# Side-chain swaps in an antibody Fv against an Asp23/Gls24 family protein

An exposed strand poses a mixed chemical problem: its backbone offers hydrogen bonds, while its charged side chains are costly to take out of water without a partner. The site on this Asp23/Gls24 family envelope stress response protein from Actinomycetes combined such a strand with neighbouring loops and a partly polar helix face. All structures and binding outcomes described here came from computation, and none was measured.

Target sequence: MPEPRAQFELEVSHAHAIAEAVQKLNGVAGLDGGRYGSVNLLFPGERVSGMRRPDPRDDRHLQINVRVDISAQPDLYRLAEEIRSTARKACTELDRVDVEFSDAVDGLSAAPSKD

Starting Fv: VH: EVQLVESGGGLVQPGGSLRLSCAASGFIFEVLVMNWVRQAPGKGLEWVGEIYSEANGYTTHYAESVKGRFTISRDDSKNSLYLQMNSLKTEDTAVYYCAREDEKQTGDVIRILGLDPWGQGTTVTVSS VL: DIVMTQTPLSLSVTPGQPASISCKSSQSLVNSSGHNVLNWVLQKPGQSPQRLIYEASTRDSGVPDRFSGSGSGTDFTLKISRVEAEDVGVYYCMQAYEYPTFGQGTKLEIK

Computed backbone of the complex, before any changes:
Amino acid sequence: MPEPRAQFELEVSHAHAIAEAVQKLNGVAGLDGGRYGSVNLLFPGERVSGMRRPDPRDDRHLQINVRVDISAQPDLYRLAEEIRSTARKACTELDRVDVEFSDAVDGLSAAPSKD
Amino acid sequence: EVQLVESGGGLVQPGGSLRLSCAASGFIFEVLVMNWVRQAPGKGLEWVGEIYSEANGYTTHYAESVKGRFTISRDDSKNSLYLQMNSLKTEDTAVYYCAREDEKQTGDVIRILGLDPWGQGTTVTVSS
Amino acid sequence: DIVMTQTPLSLSVTPGQPASISCKSSQSLVNSSGHNVLNWVLQKPGQSPQRLIYEASTRDSGVPDRFSGSGSGTDFTLKISRVEAEDVGVYYCMQAYEYPTFGQGTKLEIK
């Protein structure tokens, strides 16, 4: 019989850890809060940009919107798997991580992508 | 300029229904949380409820005093916020304000600054 | 719900004299960024509410510098260094750390 799962609430500290870890990956220029800043993860008194709960009742399911650096020539399939793995390592309680490559930059034609 | 204009108030009998509107301009309405707040005659301010953006599923929350009777909705294409009030009671007599949840982003963090601006209000009177 | 308690509920002040309003919350209003999610709001007679101060101590644009906010955590104060006739109205503290709740209001009158 499968073990019963303890109730999990995604906290702002988990969100910061996930965001920090994902942004260190090669090919990730940042998280993308959407054209008007509409994509965010909700906490008391603040929000974390670039992530959301696809189902607000499921704290184990997270979507991450990623700005990709195309000058790194990333394999997006592999990068998506790296992002999912990295997020689950940063927060082991996550069941499902959806990755959306929602924006792109060319670090060779602009200021350095990490700043 | 940022503006919020409420309308739809009036006189209604107990048990009746009324729909309030709030027209927004001067900001990107679709990305922000919107709120209804009311003030009974001679009384203080009471939060009624909120509605989140589309990206957060248009999730709504309500004060216990109105839960099950009031419904908040929005039409982002018209920059409009709505309050559907059903099963009205005399206790619902108040000026109703819409208010924007103000925010400021620094890096990945979006700080909630409170409610600003407030509309000028629309009056609902529930009386026999 | 976070309970907001204001004192005093009424204040009568001679023009030119200072005024002070206290607000206490039933729990801390500090977010993980170190900011207090507390507003001071003024409702002048016959008008809608207008935010004066956010994050406990930051004045909104156009608010005179005789208004100052202070405090952190659960205890907050609004001070008016020299009350003027235009300052009459009801002052509310409110939190937006979660679903907004308001103090009872402090009615400021001129003697």
């Amino acid at each position: 019989m499968p073990e019963p799962r303890a109730q999990f609430e995604l906290e702002v500290s988990h969100a910061h850890a996930i965001a920090e870890a994902v942004q260190k990956l090669n090919g990730v220029a940042g998280l993308d809060g959407g054209r008007y800043g509409s994509v965010n993860l909700l906490f008391p008194g603040e929000r974390v940009s670039g992530m959301r709960r696809p189902d607000p009742r499921d704290d184990r399911h997270l979507q991450i919107n990623v700005r990709v650096d195309i000058s790194a020539q990333p394999d997006l399939y592999r990068l998506a798997e790296e992002i999912r793995s990295t997020a689950r390592k940063a927060c082991t309680e996550l069941d499902r991580v959806d990755v959306e490559f929602s924006d792109a930059v060319d670090g060779l034609s602009a200021a350095p992508s990490k700043d | 300029e940022v503006q919020l204009v409420e309308s739809g108030g009036g006189l209604v009998q107990p048990g009746g229904s009324l729909r309030l509107s709030c027209a927004a301009s001067g900001f990107i309405f679709e990305v922000l949380v919107m709120n209804w707040v009311r003030q009974a005659p001679g009384k203080g301010l009471e939060w009624v409820g909120e509605i989140y953006s589309e990206a957060n599923g248009y999730t709504t929350h309500y004060a216990e005093s109105v839960k099950g009777r009031f419904t908040i909705s929005r039409d982002d294409s018209k920059n409009s916020l709505y309050l559907q009030m059903n099963s009205l009671k005399t206790e619902d007599t108040a000026v109703y304000y819409c208010a924007r949840e103000d925010e400021k982003q620094t890096g990945d963090v979006i700080r909630i600054l409170g409610l600003d601006p407030w509309g000028q209000g629309t009056t609902v009177t529930v009386s026999s | 719900d976070i309970v907001m308690t204001q004192t005093p509920l009424s204040l009568s002040v001679t023009p030119g004299q200072p005024a002070s309003i206290s607000c206490k919350s039933s729990q801390s209003l500090v977010n993980s960024s170190g900011h207090n999610v507390l507003n001071w709001v003024l409702q002048k007679p016959g008008q809608s509410p207008q935010r004066l101060i956010y994050e406990a101590s930051t004045r909104d644009s156009g608010v005179p510098d005789r208004f100052s906010g202070s405090g952190s955590g659960t205890d907050f104060t609004l001070k008016i260094s020299r009350v003027e006739a235009e300052d009459v109205g009801v002052y509310y503290c409110m939190q937006a750390y979660e679903y907004p709740t308001f103090g009872q209001g402090t009615k400021l009158e001129i003697k």

Binder residues carry the prefix VH or VL, and unprefixed residues belong to the target. Numbering is sequential along each chain and follows no antibody scheme.

In the starting model, VH D108, VH I110 and VH I112 of CDR-H3 formed backbone hydrogen bonds with S49, R47 and G45, respectively, and VH E101 made a salt bridge with R47. The VL loops met P44, G45 and E46, while CDR-H1 and CDR-H2 rested against Y36, S38 and L42. This design was the first running best.

## The central strand and its flanks

Variant 1, VH D108S with VL Y97M, left predicted binding about the same. Serine gave up the hydrogen bond to Q23 but kept the backbone bond to S49. Methionine, like tyrosine, lay against P44 and bonded to G45 through its backbone. Neither original side chain appeared essential, and the starting design remained the running best.

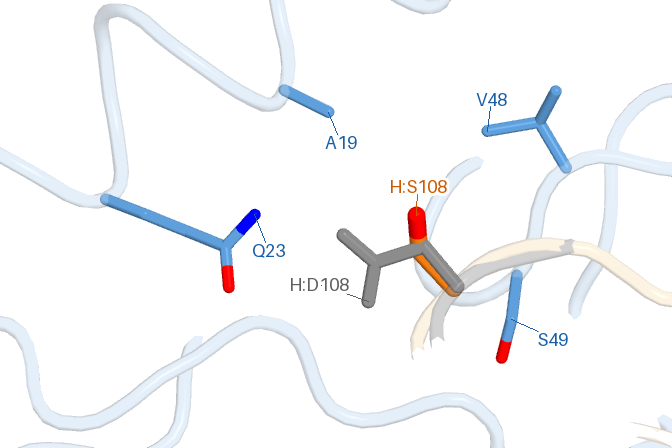
VH D108S is shown near target Q23 and S49, with the old side chain gray, the new one orange and target residues blue. Dashes in these pictures mark polar contacts in a single prediction; a bond that most other predictions lack is treated as absent in the text.

Variant 2, VH V31K/I110D, was predicted to weaken binding. The valine had packed against Y36 and S38, and the isoleucine against N40 and R47. No reliable pose emerged for the variant. Placing charges at two nonpolar contacts was a plausible cost, but the swaps could not be judged separately.

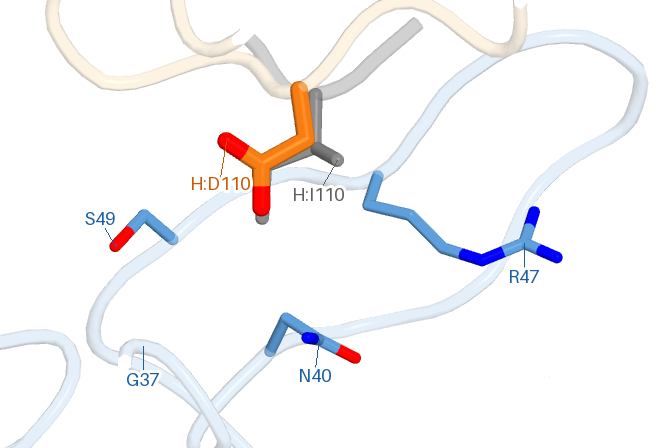
VH I110D is shown with target G37, N40, R47 and S49.

For variant 3, VH E30G/N56R, predicted binding was much weaker. The glutamate had only grazed Y36, whereas the asparagine had rested on L42. The new residues could not be placed with confidence. Arginine may have been too large for the space beside L42, or glycine may have loosened CDR-H1.

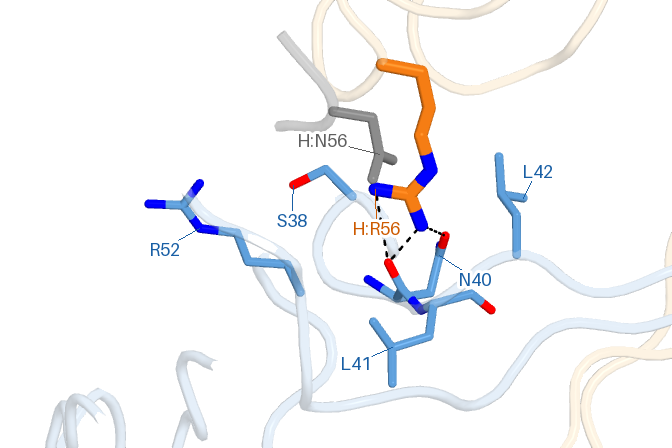
VH N56R is shown near target S38, N40 and L42.

Variant 4 combined VH D108Y with VL E98Y and was predicted to strengthen binding greatly. In place of the aspartate's hydrogen bond to Q23, VH Y108 lay across H16, A19 and E20 on the helix and hydrogen-bonded to E20, preserving the backbone link to S49. VL Y98 merely brushed P44, where glutamate had made no steady contact. Some VL packing on G45 and E46 was lost. The added helix coverage was the likelier source of the gain, although neither swap was tested alone. Both were carried forward.

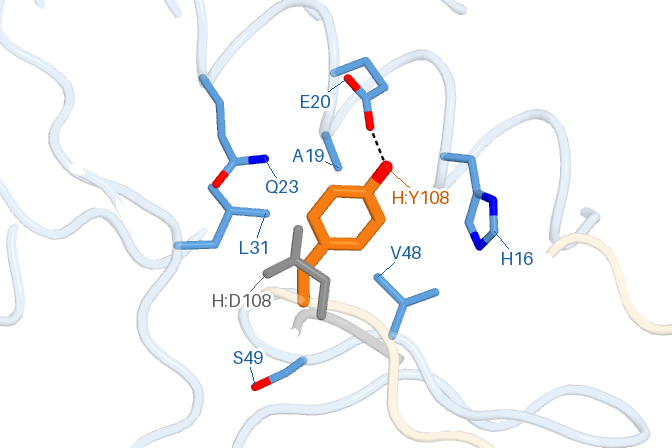
VH D108Y is shown with target H16, A19, E20, Q23 and S49.

Predicted binding barely moved with variant 5, VH I110Q/I112L. Glutamine kept the backbone bond and packing at R47 and added hydrogen bonds to N40 and the G37 backbone. Leucine packed along G45, E46 and R47 but lost the backbone bond to G45, while contacts with E46 grew elsewhere. These changes may have offset one another, and the swaps were not kept.

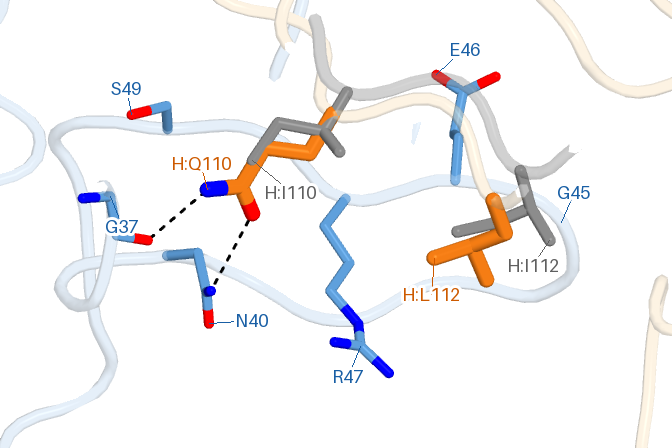
VH I110Q/I112L is shown with target G37, N40, G45, E46 and R47.

## CDR-L1 between the turn and the helix

Variant 6, VL S33R/A96Y, was predicted to weaken binding sharply. Arginine reached H16, where serine had lightly touched E46, and the tyrosine made no more contact with G45 than alanine had. Hydrogen bonds from VL N31 and VL Y97 to G45, and from the VL S32 backbone to E46, disappeared. The added bulk probably displaced the VL loops from this turn in the target.

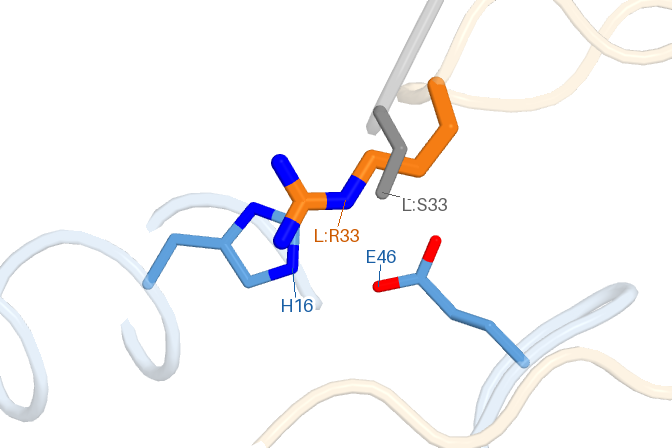
VL S33R is shown with target H16 and E46.

With variant 7, VL N31L/S32W, predicted binding was stronger. Leucine gave up a hydrogen bond to the G45 backbone and packed on both G45 and E46. Tryptophan lost the serine's side-chain bond to E46 but kept the backbone one, extended the packing from V12 to S13 and H16, and hydrogen-bonded to H16. VH Y108 also gained contacts with H16 and V48. Broader helix coverage again offered an explanation, and this variant became the running best.

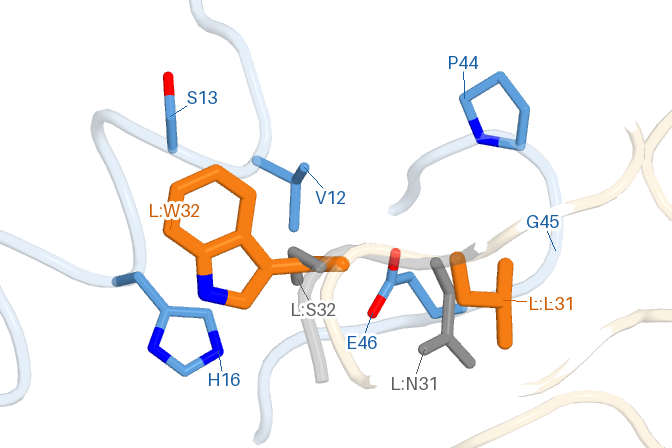
VL N31L/S32W is shown with target V12, S13, H16, G45 and E46.

## The L42 flank

Variant 8, VH Y52W/N56D/Q105I, made predicted binding much weaker. Tryptophan packed on L42 more fully than tyrosine had, but aspartate lost the asparagine's light contacts with N40 and L42, and isoleucine lost the glutamine's with S49. Such small changes did not account for the size of the drop. An unpaired charge near the nonpolar L42 was one possible cause.

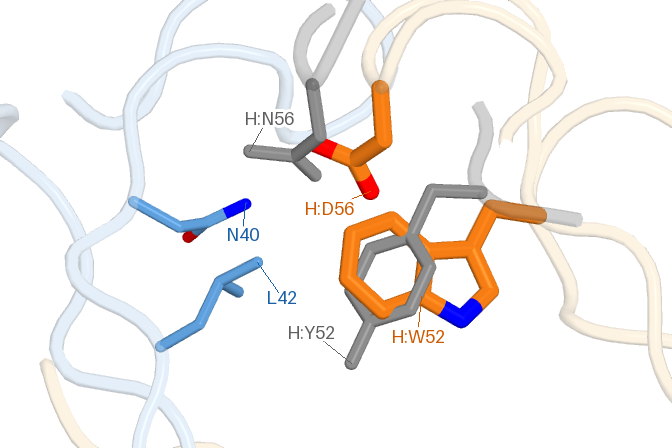
VH Y52W/N56D is shown beside target N40 and L42.

## The helix face and the surroundings of R47

Variant 9, VH E103V/Y108R with VL L31I, had little effect on predicted binding. Valine forfeited a salt bridge to R47. Arginine preserved much of the tyrosine's packing, on H16, A19 and V48, while forming a salt bridge with E20 and a hydrogen bond with Q23. Isoleucine packed as leucine had. Arginine thus seemed a workable substitute on the helix, though extra strand packing by VH I110 and VH I112 may have masked a loss.

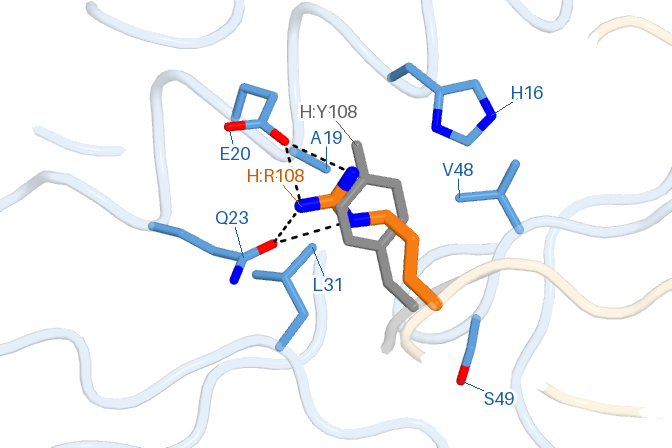
VH Y108R is shown with target H16, A19, E20, Q23 and V48.

In variant 10, VH E103D with VL L31N, predicted binding was essentially unchanged. The shorter aspartate still reached R47. The restored asparagine traded packing on E46 for its former hydrogen bond to the G45 backbone. This suggested that the leucine had contributed less than the tryptophan in variant 7, which remained the running best.

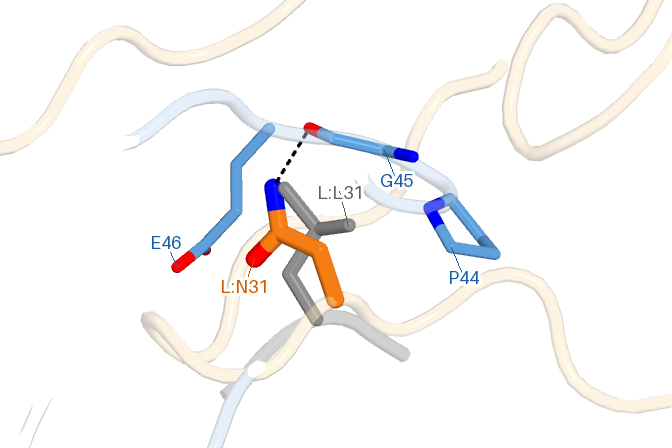
VL L31N is shown beside target P44, G45 and E46.

Variant 11 joined VH Y108R to VL L31I/W32S and was predicted to bind about as well as the running best. Serine gave up the tryptophan's helix contacts but regained a side-chain hydrogen bond to E46, and isoleucine kept the packing on G45 and E46. Arginine paired with E20 and hydrogen-bonded to H16 and Q23. These polar contacts may have compensated for the missing ring.

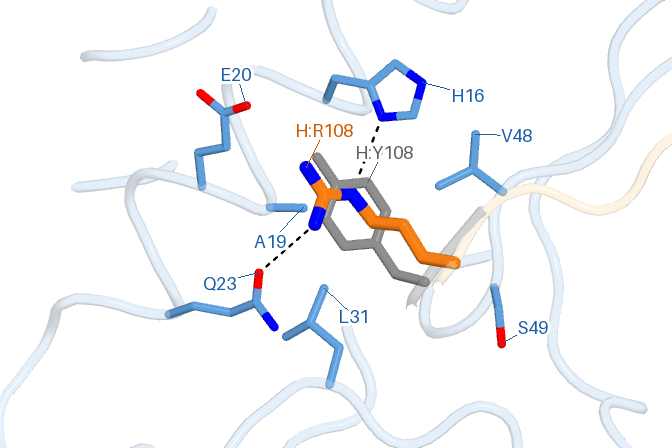
VH Y108R is shown among target H16, E20, Q23, V48 and S49.

Variant 12, VH Y108W with VL W32S, was predicted to weaken binding. The new tryptophan packed on A19, E20, Q23 and V48 but lacked the tyrosine's hydrogen bonds to H16 and E20. This time the serine made no steady contact, so neither position held H16. Comparison with variant 11 suggested that bulk alone was insufficient and that the helix also needed polar partners.

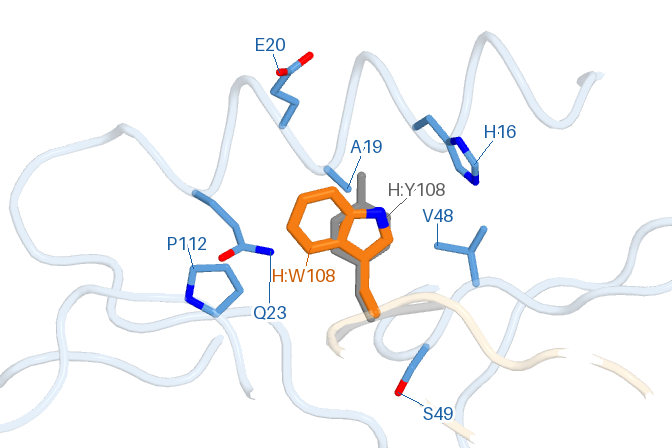
VH Y108W is shown with target H16, A19, E20, Q23 and V48.

For variant 13, VH N56V with VL W32T/A96Y, predicted binding was weaker. Valine packed on L42, but threonine only grazed V12 where tryptophan had reached across to H16, and VH Y108 lost its hydrogen bond to H16. VL Y96 again added nothing at G45. Reduced helix coverage, crowding by that tyrosine, or both could have been responsible.

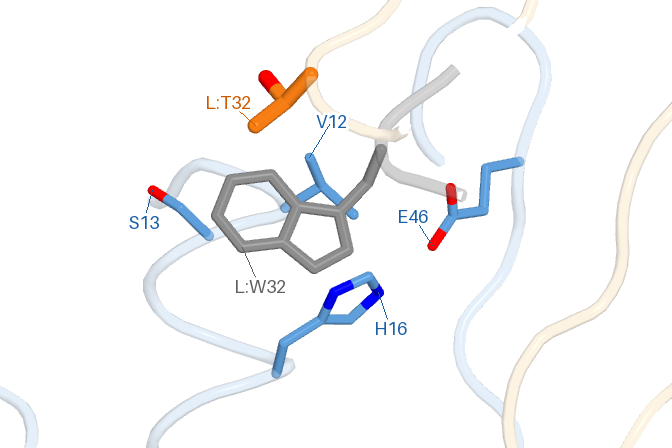
VL W32T is shown with target V12, S13, H16 and E46.

Variant 14, VH V33Q/E103Q, produced no clear change in predicted binding. Neutralizing VH E103 removed its salt bridge to R47, while VH Q33 formed a hydrogen bond to that arginine, which valine had scarcely reached. One polar contact may have stood in for the other, and the running best was retained.

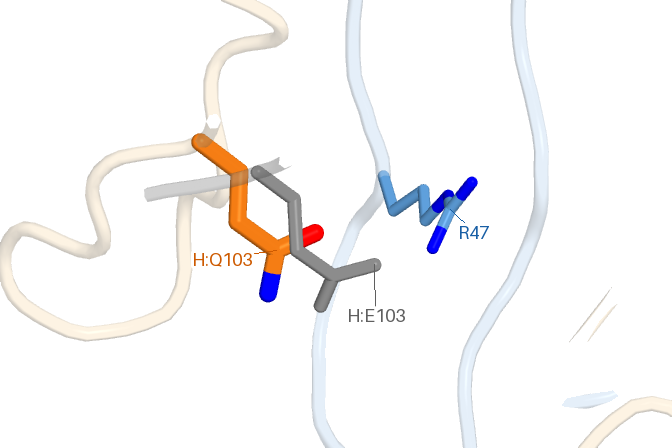
VH E103Q is shown beside target R47.

Variant 15, VH I110R/R111H with VL Y97E, was predicted to weaken binding substantially. VH R110 kept the contacts with R47 and reached the G37 backbone, histidine lost a marginal contact with E46, and glutamate preserved the tyrosine's contacts at P44 and G45. Elsewhere, VL W32 lost its backbone bond to E46 and VH Y108 its packing on Q23. The contacts explained the drop only partly. A positive charge against R47 and a carboxylate against P44 were both plausible penalties.

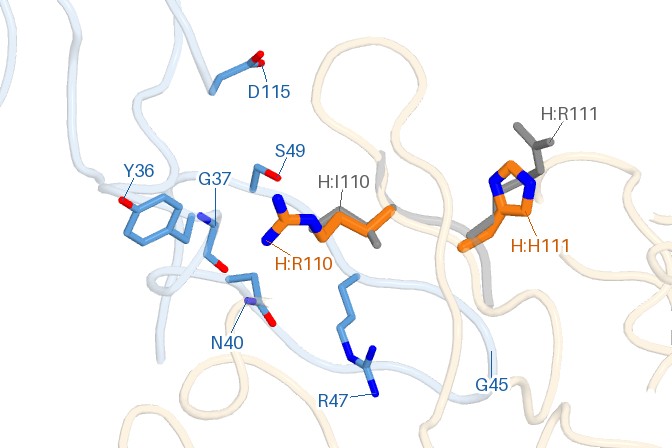
VH I110R/R111H is shown with target G37, N40, G45 and R47.

With variant 16, VH Y52S/Y108I, predicted binding was weaker. Isoleucine retained V48 and the backbone bond to S49 but lost all the tyrosine's helix contacts, as might be expected of a short, nonpolar side chain. Serine no longer reached L42, and the salt bridge from VH E101 to R47 also disappeared, so the loss could not be assigned to the helix alone.

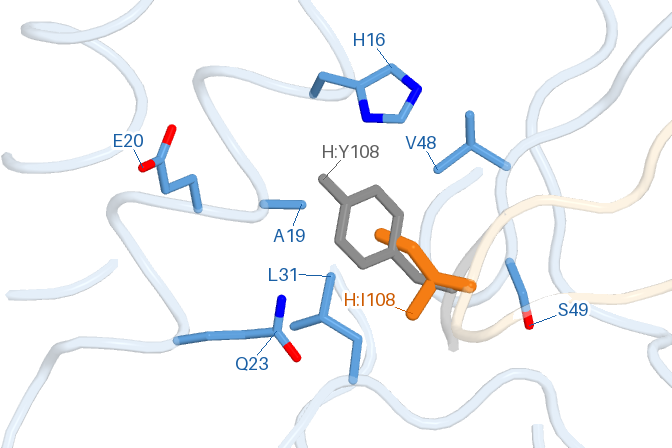
VH Y108I is shown with target H16, E20, V48 and S49.

Variant 17, VH S53D with VL L31N/H35Y, was predicted to strengthen binding. Aspartate formed a salt bridge to R47 from a position that had made no steady contact, although VH E101 lost its own. Asparagine recovered its bond to the G45 backbone, and VL position 35 stayed clear of the target before and after. VH N56 gained a hydrogen bond to the L42 backbone, and VH E103 added packing on R47. Because VL L31N had appeared neutral in variant 10, the rearrangement around R47 was the likeliest cause, though an indirect effect of VL Y35 remained possible. All three swaps were kept.

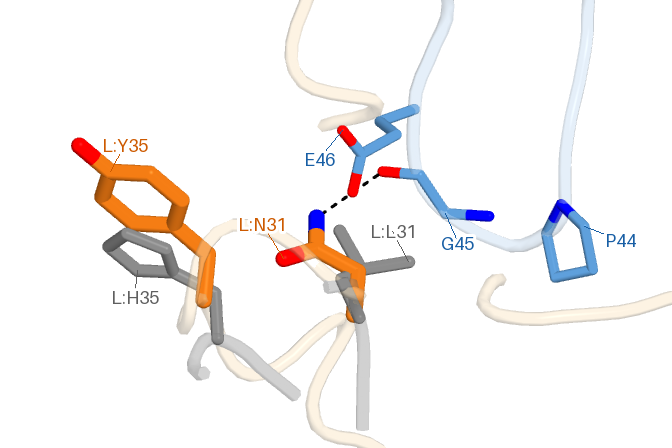
VL L31N/H35Y is shown with target P44, G45 and E46.

## The interface as a whole

Variant 17 was the best design overall, with predicted binding much stronger than at the start and a confidently modelled interface. It differed from the starting Fv by VH S53D/D108Y and VL S32W/H35Y/E98Y.

Final Fv: VH: EVQLVESGGGLVQPGGSLRLSCAASGFIFEVLVMNWVRQAPGKGLEWVGEIYDEANGYTTHYAESVKGRFTISRDDSKNSLYLQMNSLKTEDTAVYYCAREDEKQTGYVIRILGLDPWGQGTTVTVSS VL: DIVMTQTPLSLSVTPGQPASISCKSSQSLVNWSGYNVLNWVLQKPGQSPQRLIYEASTRDSGVPDRFSGSGSGTDFTLKISRVEAEDVGVYYCMQAYYYPTFGQGTKLEIK

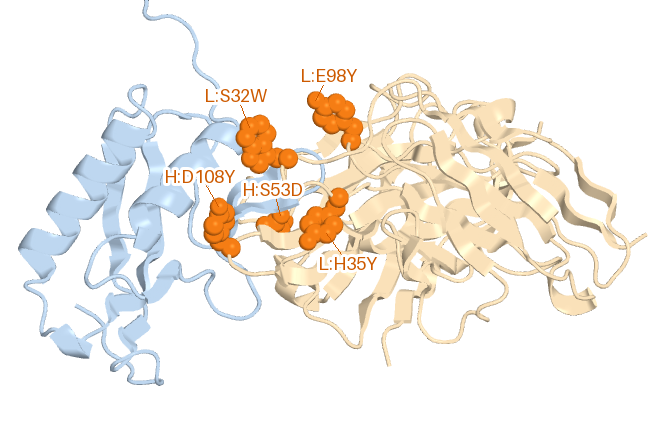
The final complex is shown with the target pale blue, the binder pale orange and side chains that differ from the start as orange spheres.

The predictions favored a binder that kept backbone pairing with G45, R47 and S49 and extended from it onto the helix. VH 108 was best served by a long side chain able both to pack and to bond with E20, either tyrosine or, in the combinations tried, arginine. Tryptophan at VL 32 covered V12, S13 and H16, although serine was tolerated in a variant carrying VH R108. Around R47, the favored arrangement had acidic residues at VH 53 and VH 103 and an uncharged residue at VH 110. VL 31 accepted asparagine, leucine or isoleucine.

The features to avoid were inferred from combined swaps. The predictions disfavored charge at VH 56 or VH 110, added bulk at VL 33 and VL 96, and side chains at VH 108 that left the helix without a polar partner.